# Changing a nanobody against a ribosomal subunit interface protein

The target, ribosomal subunit interface protein from Pseudoxanthomonas wuyuanensis: MTPFPLKITFQGMDASPALQADIEQHAAKLERFAPRLTACSVSVQQSERRHQKGNRYLVRIHATLPGGEIEAGHTAAPDRSHEDPYVAVRDAFTALRRQLEDFVRIQRGDVKRHSLASPPP

The starting nanobody, numbered sequentially along its chain: QVQLQESGGGLEQPGGSLRLSCATSGVLSRFDAVGWYRQAPGKQRELVATFSRGGRTKYADFVEGRFTISRDNAKNTVYLQMNGLRPEDTAVYYCHAALIYDGGENKIKYWGQGTQVTVSS

Predicted starting complex, target first:
């Protein structure tokens, strides 16, 4: 059970109990990074049904916190094939964790962003 | 915390004017977009006006030239001058600031608590 409401939606594919359990595990780990999360919504979309070898999976996460919200997903980089939905999920949650760190830092008054500009140590 | 504090709402007559202010606790110019959204009862929150990092402004079609967004970076404040008010402008107006990553796939959004604008005869 996550410490916050979690909604999981599958589009262009049947719901997968195994993938749902994996998403729940990733979401449960978010408490360590952002104990103030109030809700999380995860969308898994199978993006192509024809002409391509293998289907691709697009994962998007919408998270809410006091004072704001985050939209996160794996990058649209074409050299990364997300034919494995478990990899697509992992990458989307990696992006979310990065943005949660930035959200908290900026919320404290520090305007630097880890994901776009790394300050010198 | 990043704090977005709206002020300047209130009751006004049709054709009247109001100036909304949003004070930010962080450096205003470091956000990729700042602006205003509004939400009327029973409706979805909708864009009113934004100011991008590059200085471009964008207005919703319903503004019809009646509202002007501006900012004062020295005061970390964004303004919405509202002229020619109509009853359909009645809504809660929210200050908004955003950080945008990875070509728009990843976003952090901050919201103020809102200020009520009521336009009635």
């Amino acid at each position: 059970m996550t410490p916050f409401p979690l909604k999981i939606t599958f589009q262009g594919m049947d719901a997968s109990p195994a993938l749902q359990a994996d998403i729940e595990q990733h979401a449960a780990k978010l408490e360590r990074f952002a104990p103030r999360l109030t809700a999380c919504s995860v969308s898994v979309q199978q993006s192509e049904r024809r002409h391509q070898k293998g289907n691709r999976y697009l994962v998007r996460i919408h998270a809410t916190l006091p004072g704001g919200e985050i939209e996160a997903g794996h990058t649209a980089a074409p050299d990364r094939s997300h034919e494995d939905p478990y990899v697509a999920v992992r990458d989307a949650f990696t992006a979310l964790r990065r943005q949660l760190e930035d959200f908290v830092r900026i919320q404290r008054g520090d305007v630097k962003r880890h994901s776009l500009a790394s300050p010198p140590p | 915390q990043v704090q977005l504090q709206e002020s300047g709402g209130g009751l006004e007559q049709p054709g009247g004017s109001l100036r909304l202010s949003c004070a930010t606790s962080g450096v205003l110019s470091r956000f990729d977009a700042v602006g205003w959204y509004r939400q009327a009862p029973g409706k979805q929150r909708e864009l009113v006006a934004t100011f991008s990092r590059g200085g471009r402004t964008k207005y919703a079609d319903f503004v019809e030239g009646r509202f002007t967004i501006s900012r004062d970076n020295a005061k970390n404040t964004v303004y919405l001058q509202m002229n020619g008010l109509r009853p359909e402008d009645t809504a809660v107006y929210y200050c908004h600031a955003a950080l945008i990553y990875d070509g728009g796939e990843n976003k952090i959004k901050y919201w103020g608590q809102g200020t009520q604008v009521t336009v009635s005869s």

All structures and binding effects here are computational estimates that experiments would have to confirm.

## L99I and Y101Q

L99I with Y101Q versus the template, the best design so far, is a predicted tie, so neither change is kept. In the binder's CDR3, Ile99 still rests against target Ile106 but loses Arg113. Gln101 only grazes the target, giving up tyrosine's hydrogen bond to target Asp102 and its packing on Arg113 and Leu116. Those contacts seem dispensable here.

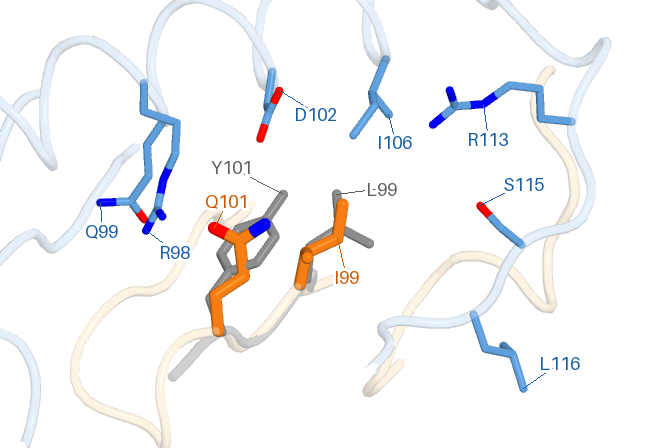
L99I and Y101Q near target Asp102, Ile106 and Arg113, with old side chains gray, new ones orange and target residues blue. Each close-up shows one of several predicted models, with close polar atoms joined by dashes; only those that persist from model to model count as bonds in the text.

## Y101I and N106T

With Y101I and N106T, predicted affinity falls far below the template's. No reliable pose emerges. Binder Asn106, also in CDR3, had hydrogen-bonded to target Gln99 and the Gly73 backbone. Shorter, branched threonine may not reach them, but Tyr101's contacts are at stake too.

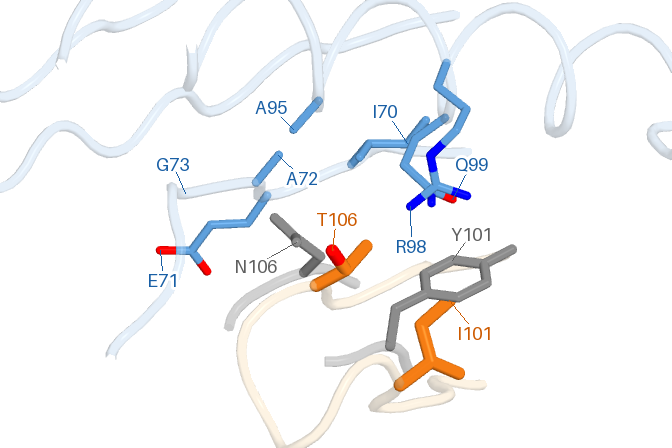
Y101I and N106T, with target Ala72, Gly73 and Gln99.

## K109R

K109R improves predicted binding and becomes the template. Like lysine, this CDR3 arginine packs on target Glu69, pairs with its backbone and forms a salt bridge with Glu71. Its broad guanidinium group may suit this acidic strand better. Binder Asn106 also gains packing on target Ala72.

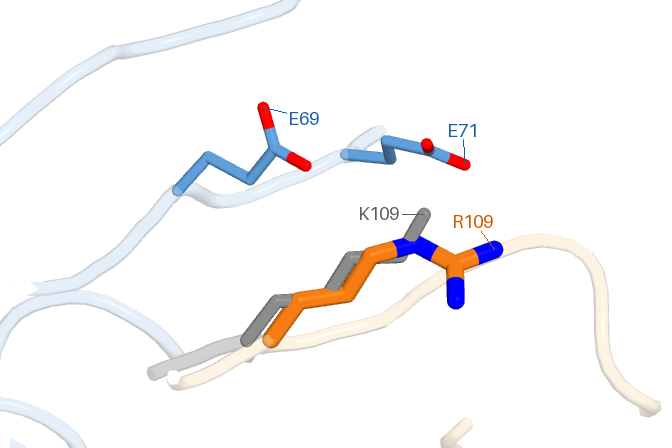
K109R beside target Glu69 and Glu71.

## K107L

The predicted verdict on K107L is weaker binding. Leucine preserves this CDR3 position's backbone hydrogen bonds to target Glu71 and Gln99, and adds packing on Glu71. The contacts do not explain the decline, though losing a positive charge beside a glutamate could.

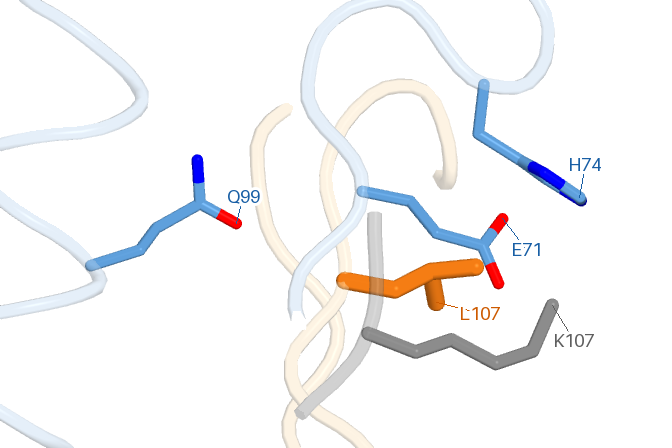
K107L with target Glu71, His74 and Gln99.

## V27T, I108F, R109E and Y110A

Set V27T, I108F, R109E and Y110A against the template, and the prediction heavily favors the template. The mutant's pose is uncertain. Binder Val27, in CDR1, had no stable contact, but Ile108 nestled among target Ile70, Gln99, Asp102 and Phe103, and Tyr110 lay against Phe103. Crowding at 108, lost packing at 110 and repulsion between binder Glu109 and the target's glutamates could each contribute.

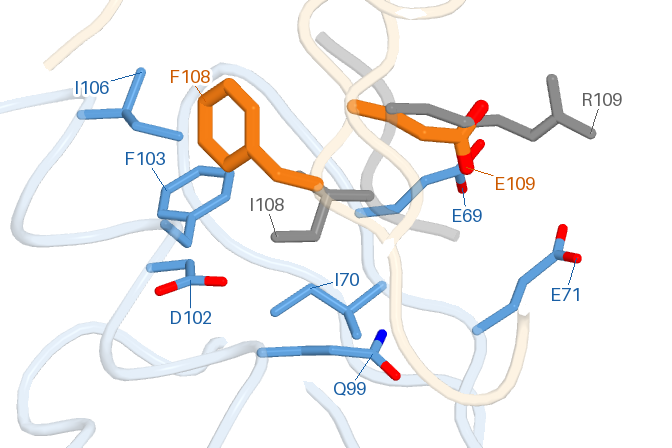
I108F and R109E laid onto the earlier design's pose, with target Glu69, Ile70, Glu71 and Phe103.

## Y101A and I108L

Y101A with I108L has lower computed affinity than the template. Binder Ala101 touches target Leu116 but loses tyrosine's packing on Gln99 and hydrogen bond to Asp102. Binder Leu108 keeps isoleucine's partners, although its different branching may fit them less well. Either change could be responsible.

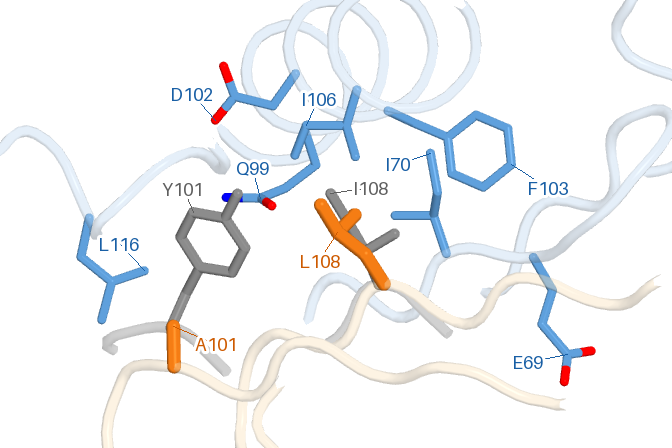
Y101A and I108L with target Ile70, Asp102, Phe103 and Leu116.

## S29N and K107R

For S29N with K107R, modelled binding improves, and both enter the template. Binder position 29, in CDR1, has no lasting target contact before or after. Binder Arg107 keeps lysine's charge and its backbone bonds to target Glu71 and Gln99, while framework Trp111 loses its backbone bond to target Gly67. These contacts leave the gain unexplained.

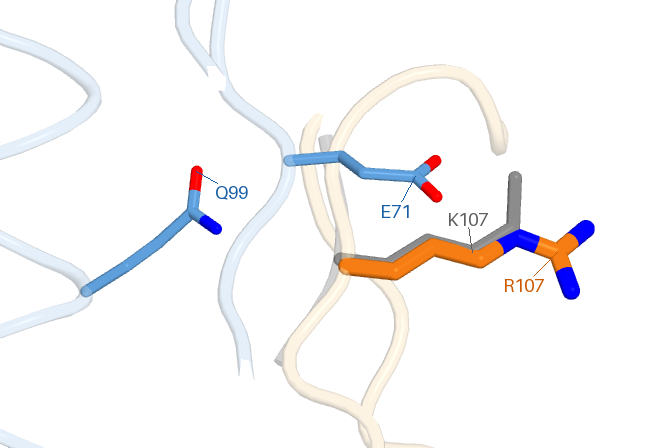
K107R with target Glu71 and Gln99.

## Y101F and R109I

Y101F with R109I is predicted to bind far more weakly. Without the hydroxyl, binder Phe101 loses the hydrogen bond to target Asp102 and hardly meets the surface. Binder Ile109 still pairs with target Glu69 but cannot form the Glu71 salt bridge. Binder Asn106 also shifts from target Arg60 and Ala72 to Gln99. The lost polar interactions probably matter.

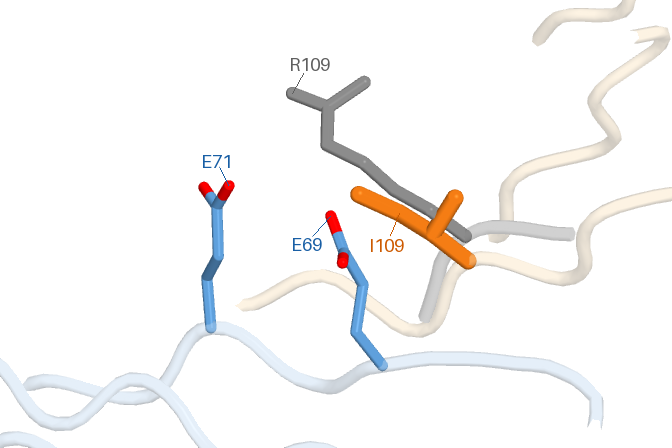
R109I beside target Glu69 and Glu71.

## R56S, I100L, R107K and Y110W

Between the template and R56S, I100L, R107K and Y110W, the predicted advantage goes to the mutant, and all four changes carry forward. Binder position 56, in CDR2, stays clear of the target, and position 100 loses a faint touch on target Arg113. Restored Lys107 packs on target Glu71. Trp110 covers target Ile106 as well as Phe103, and a larger ring on this hydrophobic helix face is a plausible, though unisolated, source of the gain.

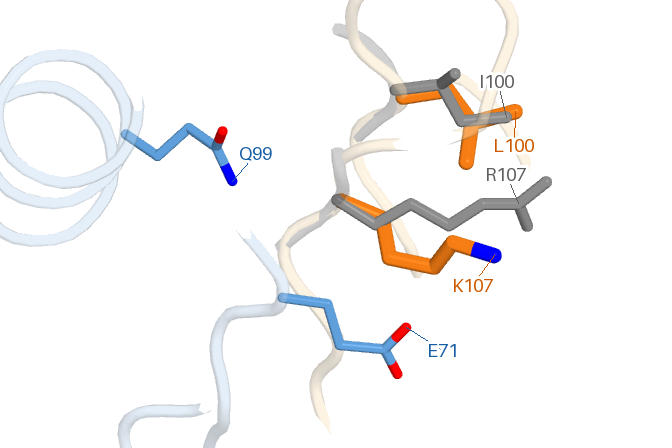
R107K and I100L, with target Glu71 and Gln99.

## R30G

R30G retains the template's predicted affinity and is not adopted. Glycine removes the packing of this CDR1 arginine on target Ile106, which suggests that the contact contributes little.

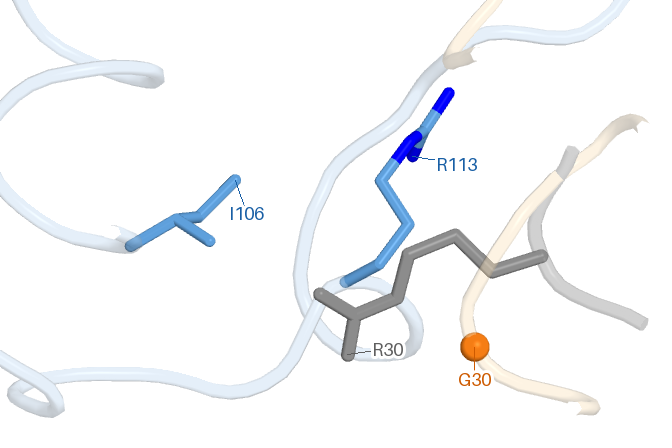
R30G near target Ile106 and Arg113.

## D102E and N106H

With D102E and N106H, computed binding deteriorates. Binder Glu102 loses aspartate's contact with target Thr75. Binder His106 keeps the bond to the target's Gly73 backbone and adds packing on Ala95 and Gln99, but loses the hydrogen bond to Arg60. Neighboring Lys107 loses its backbone bond to target Gln99, so the ring may be displacing the loop.

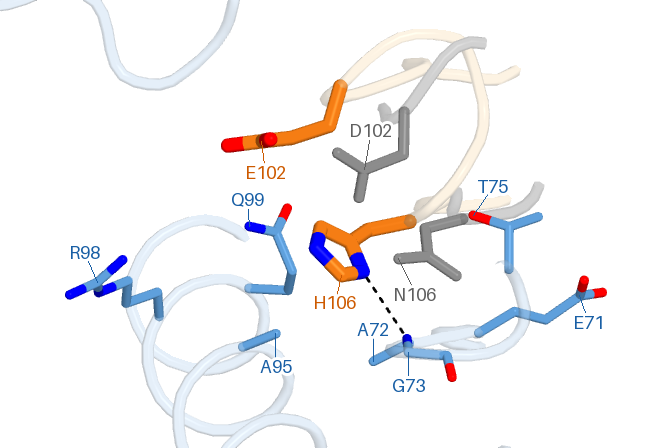
D102E and N106H with target Gly73, Thr75, Ala95 and Gln99.

## R109L and W110G

The verdict on R109L with W110G is much weaker predicted binding. The complex cannot be placed with confidence. Leucine lacks the charge that engaged target Glu71, and glycine leaves no side chain to cover target Phe103 and Ile106. Their separate costs are unknown.

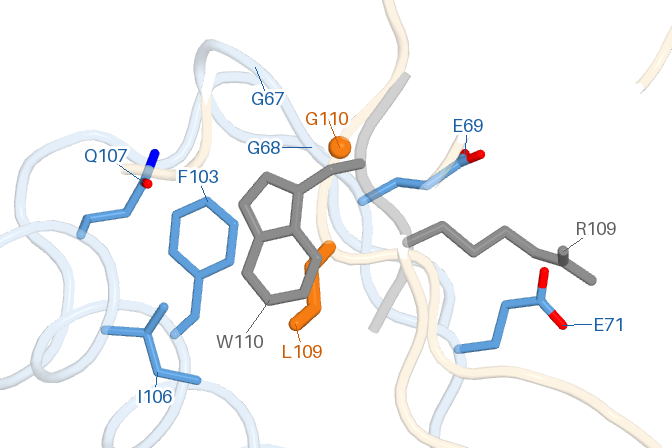
R109L and W110G laid onto the earlier design's pose, with target Glu69, Glu71, Phe103 and Ile106.

## N106W

N106W versus the template gives the template a large predicted advantage. Tryptophan packs on target Ala72, Ala95, Leu96 and Gln99 but forfeits the hydrogen bonds to Arg60 and Gly73. Along the loop, binder Asp102, Glu105 and Lys107 lose contacts with target Thr75, Arg60 and Gln99, respectively. This lone change suggests that bulk here costs more than extra packing returns.

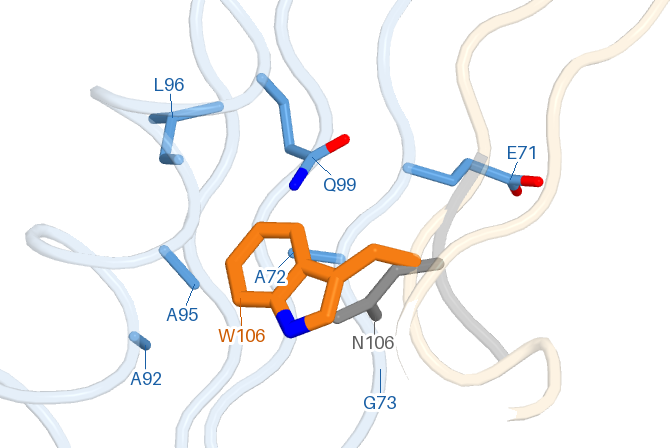
N106W among target Ala72, Gly73, Ala95, Leu96 and Gln99.

## R30W, Y101H, K107N and I108M

Expected affinity drops sharply with R30W, Y101H, K107N and I108M. Binder Trp30 adds packing on target Arg113 and Leu116, but His101 loses the bond to target Asp102. Asn107 hydrogen-bonds to target Glu71 without offering a charge, and Met108 trades target Gln99 for Ile106. Binder Arg109 loses its salt bridge and Asn106 its bond to target Arg60, suggesting a disturbed CDR3 that no single change can be blamed for.

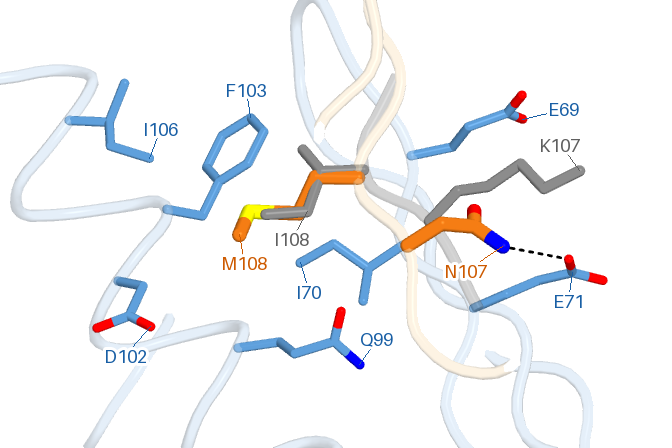
K107N and I108M with target Ile70, Glu71, Gln99 and Phe103.

## R30V, G54S, R109H and W110Y

Under R30V, G54S, R109H and W110Y, predicted binding is about unchanged, so the template stays. Binder Val30 keeps target Ile106 and adds Val111 and a backbone bond to Arg113, while Ser54 in CDR2 remains out of contact. His109 replaces the salt bridge to target Glu71 with a hydrogen bond. Tyr110 covers target Phe103 and Ile106 and bonds to the Phe103 backbone. These substitutes seem adequate, though gains may mask losses.

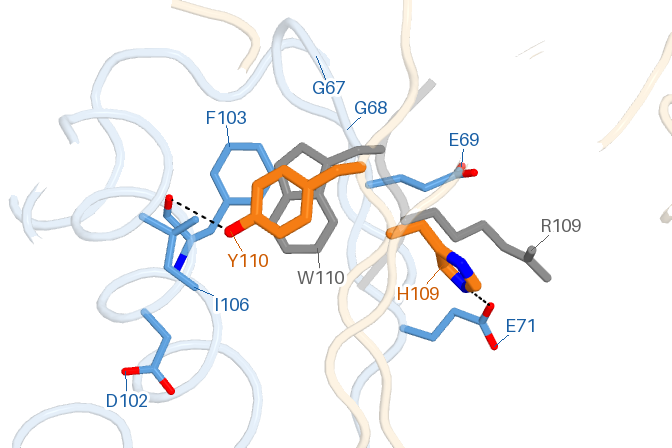
R109H and W110Y with target Glu69, Glu71, Phe103 and Ile106.

## K107L on the updated template

For K107L on this template, the predicted verdict is again weaker binding. Leucine keeps lysine's backbone bonds to target Glu71 and Gln99 and its packing on Glu71. With those contacts intact, the missing charge is again a reasonable suspect.

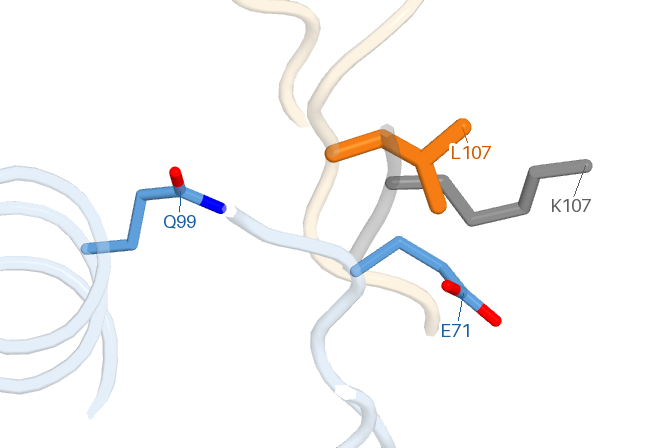
K107L beside target Glu71 and Gln99.

## What the target wants from a binder

The best design carries S29N, R56S, I100L, K109R and Y110W. It has a confidently modelled interface and is predicted to bind far better than the starting nanobody.

Its sequence: QVQLQESGGGLEQPGGSLRLSCATSGVLNRFDAVGWYRQAPGKQRELVATFSRGGSTKYADFVEGRFTISRDNAKNTVYLQMNGLRPEDTAVYYCHAALLYDGGENKIRWWGQGTQVTVSS

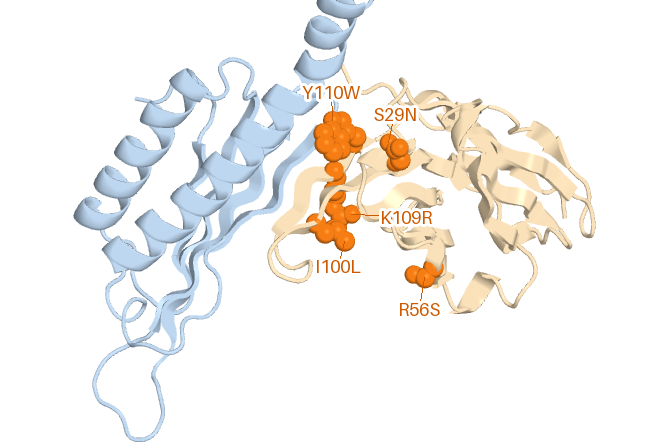
The whole final complex, with the target pale blue, the binder pale orange and side chains that differ from the start as orange spheres.

The predictions favor a CDR3 whose positions 106 to 110 carry the interface, pairing with the target's Glu69 to Gly73 strand while packing against the nearby helix. Along that acidic strand, they favor lysine or arginine at binder 107 and arginine at 109, where histidine is tolerated alongside other changes. Binder 106 does best as a compact asparagine that hydrogen-bonds to target Arg60 and Gly73.

For hydrophobic packing, they favor isoleucine at binder 108, against target Ile70 and Phe103, and tryptophan or tyrosine at 110, over Phe103 and Ile106. Tyrosine is the safest choice at binder 101, though glutamine ties when paired with L99I. Binder 30 appears permissive.

The clearest changes to avoid are tryptophan at binder 106 and leucine at 107, each tested alone. The predictions also disfavor acidic or aliphatic residues at 109 and tiny ones at 110, although that evidence comes only from combined changes.